The surface this binder covers on 4-hydroxybenzoyl-CoA thioesterase has two parts: an extended N-terminal stretch rich in proline, lysine and arginine, and a helix running into a loop of prolines and aromatic residues. The 94-residue minibinder pairs a strand with the first and lays its sheet against the second.

Target: MSTTDTPESPKPASPKPVRRRRKVADSAATPPAPPAAPAAAEATPESSPAPLFTAVLDVRWRDLDAFNHVNNSNYLTYLEEARLQWLSHVPGPWFGDHAMPVMAATQLNYRRPIEWPTQLHVELFCERVGNTSMTITHRIVDATDASRCYCDGNVVMVWMDPSSGKPVPLPEAIRSAVA

Starting binder: GSLKEFSIYLEIKRFPDPENPNDYEEVEVEMEYPAEGEELSKEEVKDILRIALKAIFGLSDIEIFLMRAGEYYFAYVVDSDGRVYMVFVRIEFQ

Here is the predicted structure of the unmutated complex.
Amino acid sequence: MSTTDTPESPKPASPKPVRRRRKVADSAATPPAPPAAPAAAEATPESSPAPLFTAVLDVRWRDLDAFNHVNNSNYLTYLEEARLQWLSHVPGPWFGDHAMPVMAATQLNYRRPIEWPTQLHVELFCERVGNTSMTITHRIVDATDASRCYCDGNVVMVWMDPSSGKPVPLPEAIRSAVA
Amino acid sequence: GSLKEFSIYLEIKRFPDPENPNDYEEVEVEMEYPAEGEELSKEEVKDILRIALKAIFGLSDIEIFLMRAGEYYFAYVVDSDGRVYMVFVRIEFQ
């Protein structure tokens, strides 16, 4: 009965598995695209290409300037957040010790100020796939009205070998995710 | 600083063949991690990864390549058998 039930210093709690899934290629098909934003895809057929990924983000009060407008630097943060959420859904290894993604260029058009409270859909589209790079176009729209666009533009991502500093071919995981 | 409980959410994908992105096991893991300060260090995130991978997969000898991106971490992990794990880490403050 001398087991220490009273912790004298904090210890990490045991990890708790919440979900376990096994994925095996059923037809050697390309892996599914990252999930689109809202379930059911709005049930409307796309008259334009479907997004590669849609992130749903809530504007935080701390994101605002003194005029109840999201600071321009946070638009880049929202776009980075969306790309990172997309990458988290890419099934294969999309980086490693020989291939690291870097942002080579970005272009933004600020269409409307974003105020608080606002829920955003950040839509990503694959525009171009090169040997060592890819171009993602993006839009930041209102979650309740896709015609209300706050920002659009693009980003160029390049995969680099960190040890040599030279570009490398896109990882197969990335080519599969955007195919 | 004060000691805080950080809520940690991990999405772990294990790839027996890293050239085949369609063949993987995925485990979603939640854990609490006590630490001082407003955010976790890279060393603390590596500690979290070692704890989680040991508990879920029994690993004890791993190589971790950690990338911090905004408020997230991504890890490329290789075990002693050459298996690859891709881990996405989300951290929430209390």

All structures and binding effects here are computed, and would need experiments to confirm them. Each mutant is compared with the parent sequence, meaning the best design so far. Residues belong to the binder unless marked as the target's.

Does K13I make this a better binder?

Prediction: No, a worse one. K13, on the first strand, hydrogen-bonds to the backbone of target S88 and rests against target P91. Isoleucine's side chain cannot make that bond, a plausible cause, though the mutant cannot be placed reliably.

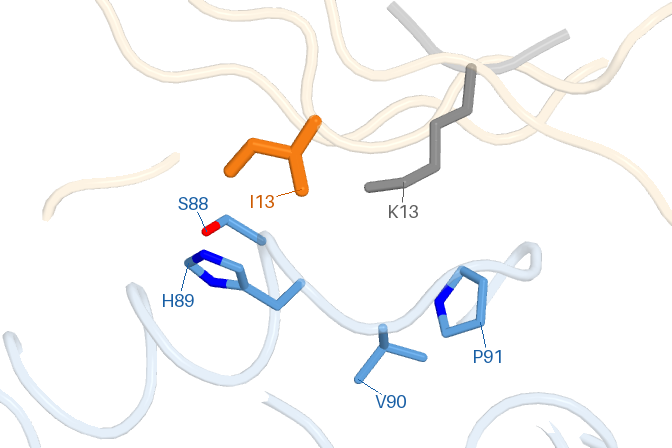
K13I overlaid on the parent's pose near target S88 and P91, with the old side chain gray, the new orange and the target blue. Only one of the repeated predictions is pictured each time, with dashes for its possible hydrogen bonds; the discussion ignores those that don't recur across predictions.

Do N22L, E25D and E30Q raise, lower or preserve binding?

Prediction: They lower it. Loop residue N22 and second-strand E30 pair backbones with target A25 and K16, respectively, while E25 salt-bridges target R20. Shorter aspartate might reach that arginine poorly, but the mutant's pose is uncertain.

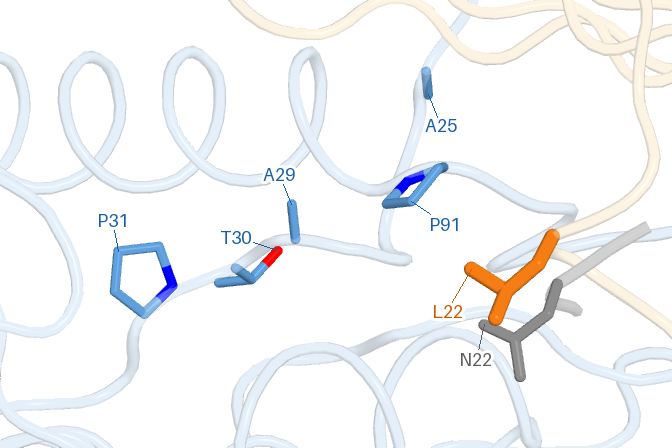
N22L with target A25, A29, T30 and P31.

Do I56P, F65P and M86Y help or hurt binding?

Prediction: They hurt. Helix residue I56 touches target P17, third-strand F65 touches target D97, and fifth-strand M86 meets target P93 and F95. No dependable pose emerges afterward. Proline often disrupts helices and strands, which may contribute.

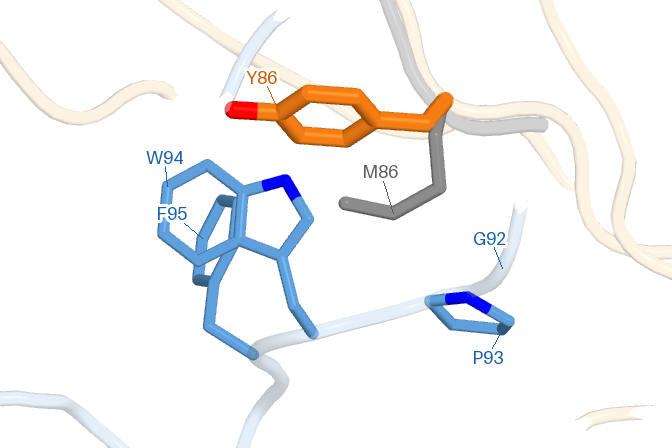
M86Y overlaid on the parent's pose beside target G92 through F95.

Is the binder better with E19D?

Prediction: No, about the same. This loop glutamate has no lasting target contact, and aspartate keeps its charge. The mutant's placement is uncertain, and the parent sequence stays.

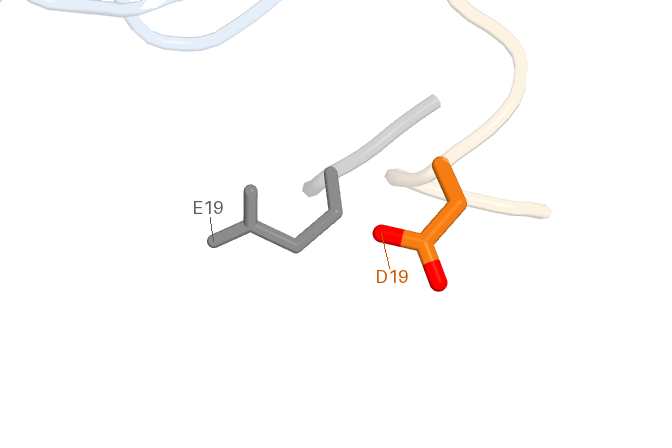
E19D, with no target residue close enough to draw.

Does binding rise, fall or hold with P34E and M86N?

Prediction: It rises sharply. Second-strand P34 lies against target P10, K11 and P12, whereas glutamate finds no steady partner. At 86, packing against target P93 and F95 gives way to hydrogen bonds with the backbone of target S88 and V90. A small amide plausibly suits this helix end, though either swap could drive the gain. Both enter the parent sequence.

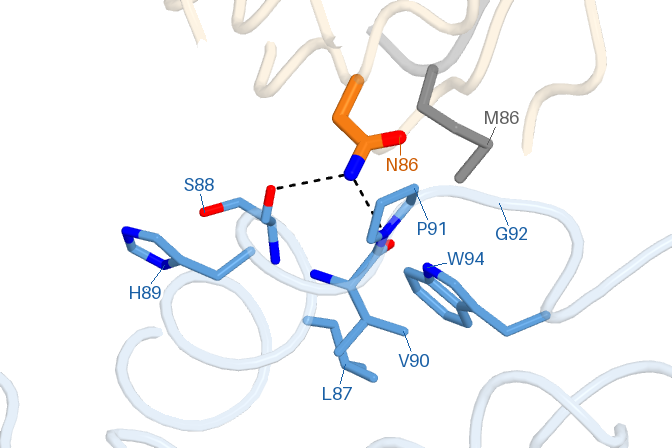
M86N beside target S88, H89, V90 and P91.

Are E28Y, E34N and Y72L a help or a hindrance to binding?

Prediction: Neither. Second-strand position 28 loses its backbone pairing with target V18 and R19, along with its salt bridge to the latter. Fourth-strand position 72 lets go of target E81 and L84, and 34 remains unengaged. The contacts don't explain why these losses are tolerated. The parent sequence stays.

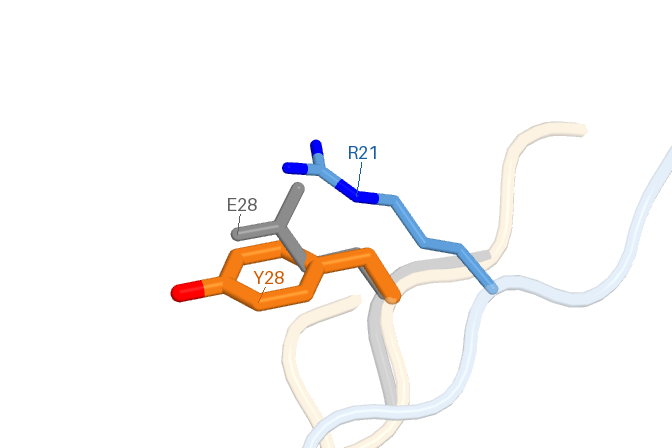
E28Y near target R21, with the old binder overlaid on the new pose.

Does Y76Q improve the binder?

Prediction: Yes, it does. On the fourth strand, tyrosine lies against the target loop and bonds to the backbone of target F95. Glutamine still packs there but bonds to the backbone of target V90, G92 and W94. Its flexible amide seems better matched to the loop's exposed peptide groups. Y76Q is carried forward.

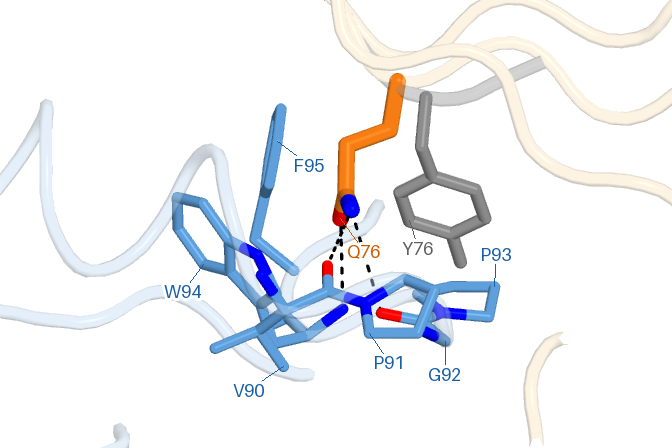
Y76Q against target V90 through F95.

Do N22I and V84L strengthen, weaken or preserve binding?

Prediction: They weaken it greatly. Position 22 only grazes the target before and after. Fifth-strand V84 sits against target P91, while leucine merely brushes target P91 and G92. The longer side chain may fit poorly, but neither swap is tested alone.

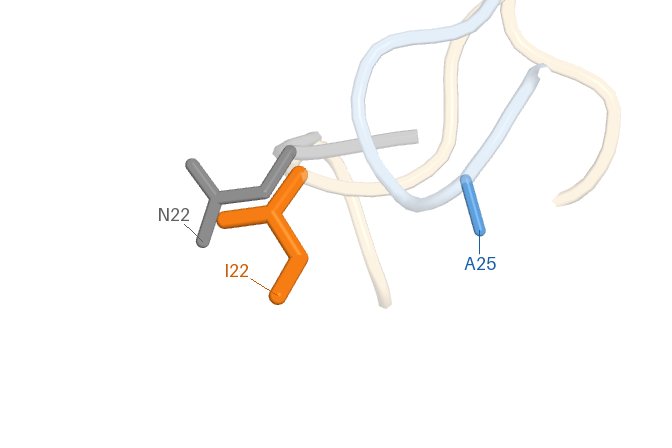
N22I near target A25.

Do R14K, E71R and F88I hurt or help binding?

Prediction: They help. First-strand position 14 has no steady contact either way. Loop position 71 trades salt bridges with target R60 and R62 for a hydrogen bond to target T77, and neighboring G70 gains a backbone bond to target E80. Fifth-strand I88 keeps phenylalanine's contacts with target L84, Q85 and S88. The binder may sit better along the helix, and all three swaps are kept.

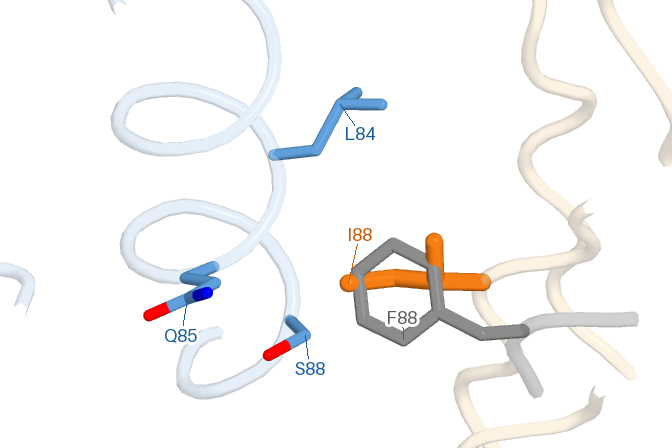
F88I against target L84, Q85 and S88.

Does E34P make a better binder?

Prediction: No, a far worse one. Glutamate only skims target K11, and the restored proline holds no steady contact. Elsewhere, K13 leaves target S88 and H89 for target E81. Proline's rigid backbone may therefore act indirectly, by changing how the binder sits. This suggests that removing it contributed to the earlier gain.

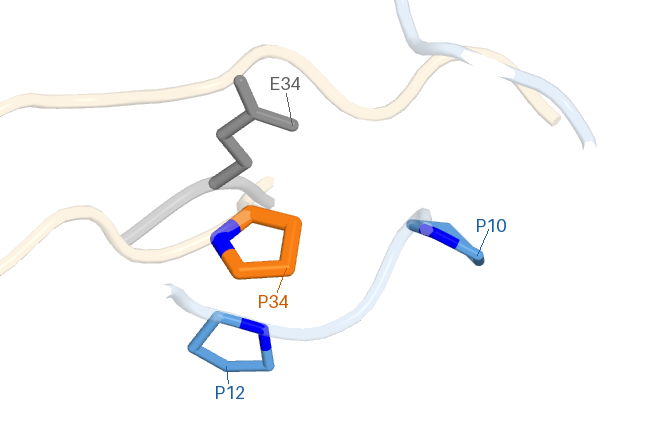
E34P near target P10 and P12, with the old binder overlaid on the new pose.

Does P16D raise, lower or preserve binding?

Prediction: It preserves it. The loop proline hardly reaches target R22, while aspartate forms a salt bridge with it. Exposed charge pairs often gain little over contact with water, which may apply here. The swap is not kept.

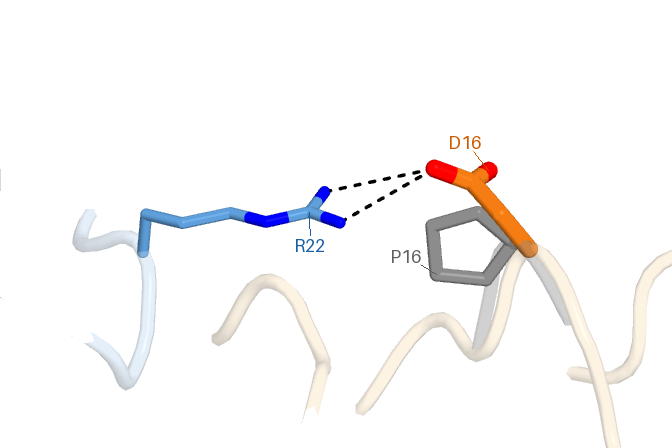
P16D beside target R22.

Is binding helped or hurt by E26Y, V27Q and Q76I?

Prediction: Badly hurt. On the second strand, position 26 loses backbone pairing with target R21, and 27 loosens from target R20. Isoleucine at 76 keeps the packing but drops the bonds to target V90 and W94. The pose also shifts, so damage at either patch could be responsible.

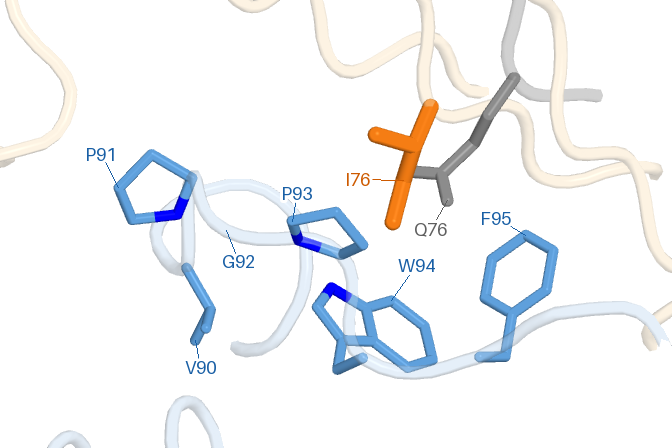
Q76I against target V90 through F95.

Is the binder better with F15L, M31I and E34V?

Prediction: No, much worse. First-strand position 15 still meets target H89 and P91, second-strand 31 still meets target P15, and 34 loses only a glancing contact. Elsewhere, P21, Y24 and F65 lose packing around the target's helix end and loop, suggesting a broader disturbance that cannot be assigned to one swap.

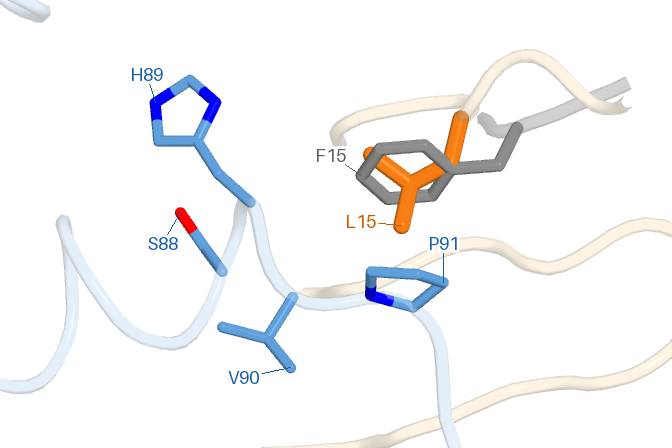
F15L beside target S88 through P91.

Does binding rise, fall or hold with V29E, F65W and A69H?

Prediction: It falls. Second-strand position 29 leaves target P15 to salt-bridge target R20. On the third strand, 65 exchanges target P93 for target G96, and 69 adds contact with target E80. Meanwhile G70 and Q76 lose bonds to target E80 and V90, respectively, perhaps displaced by the bulkier side chains.

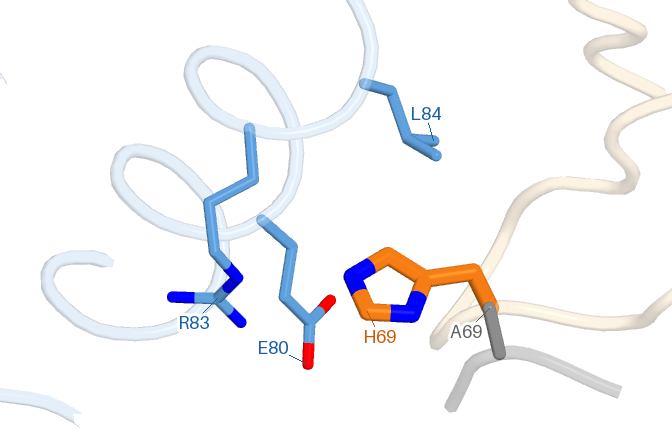
A69H with target E80, R83 and L84.

Do F65Y, R71Y and Q76N help or hurt binding?

Prediction: Neither. Y65 still covers target P93 and F95, and Y71 touches target T77 without arginine's hydrogen bond. N76 loses the bond to target V90 but retains the one to target W94. Enough of the original chemistry apparently survives. The parent sequence stays.

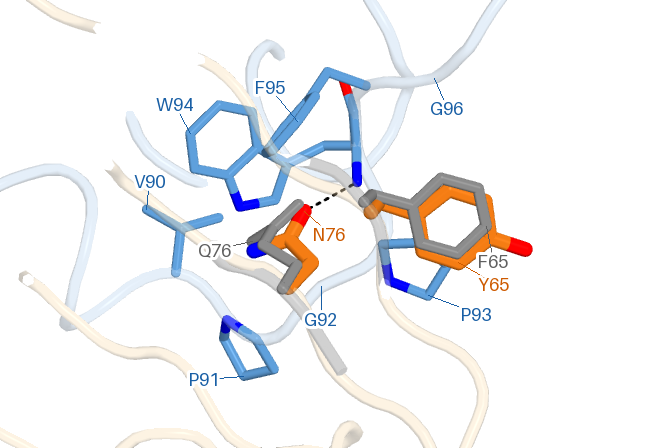
Q76N and F65Y along target V90 through G96.

Does F15I improve the binder?

Prediction: No, it makes it worse. Both side chains touch target H89 and P91, but with isoleucine, F65 and Q76 lose their packing against target P93. The flat ring may seat this loop better than a branched side chain does, consistent with the mutant containing F15L.

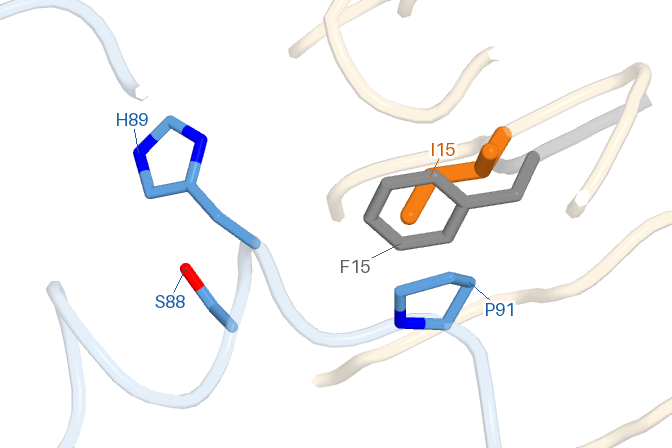
F15I beside target S88, H89 and P91.

Does Q76F strengthen, weaken or preserve binding?

Prediction: It weakens it. Phenylalanine lies along target G92 through F95 but cannot reproduce glutamine's bonds to the backbone of target V90 and W94. Packing alone seems insufficient here.

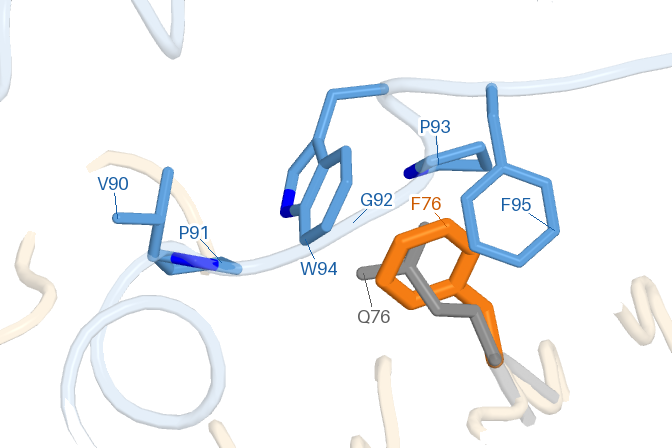
Q76F against target V90 through F95.

Does E34M hurt or help binding?

Prediction: Neither. A faint contact with target K11 becomes a faint one with target P10, suggesting that glutamate's charge matters little. The swap is not kept.

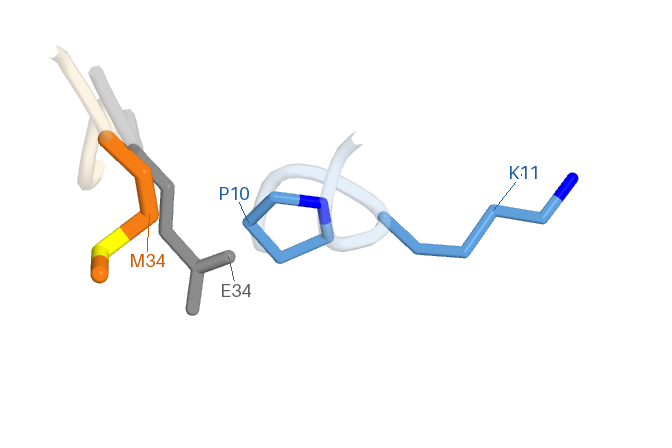
E34M near target P10 and K11.

The best design overall carries R14K, P34E, E71R, Y76Q, M86N and F88I. Its interface is modelled with confidence, and it is predicted to bind far better than the start.

Final binder: GSLKEFSIYLEIKKFPDPENPNDYEEVEVEMEYEAEGEELSKEEVKDILRIALKAIFGLSDIEIFLMRAGRYYFAQVVDSDGRVYNVIVRIEFQ

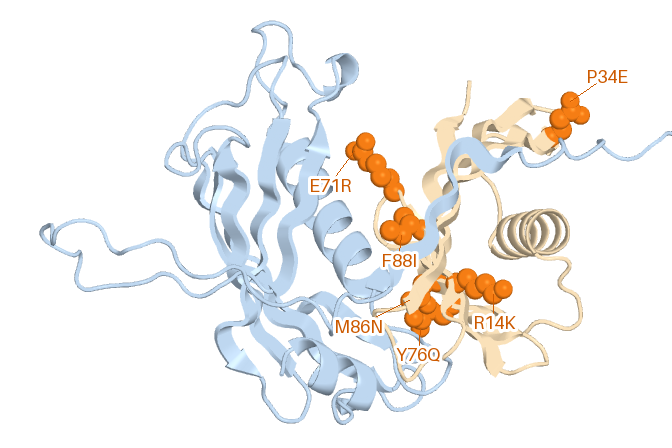
The final complex, with the target pale blue, the binder pale orange and side chains that differ from the start as orange spheres.

So what does this target want? Along its N-terminal stretch, the favored design pairs backbones through Y24, E26, E28 and E30, although losing the pairing at 28 is tolerated in one mutant. Acidic D23, E25 and E28 meet target arginines, while nonpolar V29, M31 and the binder's helix gather around target P15.

At the target's helix and loop, the predictions favor amides that reach the backbone, surrounded by nonpolar packing. The clearest preferences are glutamine over tyrosine or phenylalanine at 76, phenylalanine over isoleucine at 15 and, with less structural support, lysine over isoleucine at 13. F65, M67 and F74 supply packing around target F95. Hydrogen-bonding R71 and N86 and nonpolar I88 belong to winning combinations, so their individual worth is unresolved.

The predictions disfavor proline at 34 and purely hydrophobic side chains at 76. They also suggest caution with added bulk that disturbs existing hydrogen bonds, and show no clear reward for simply adding a salt bridge at the edge of the interface.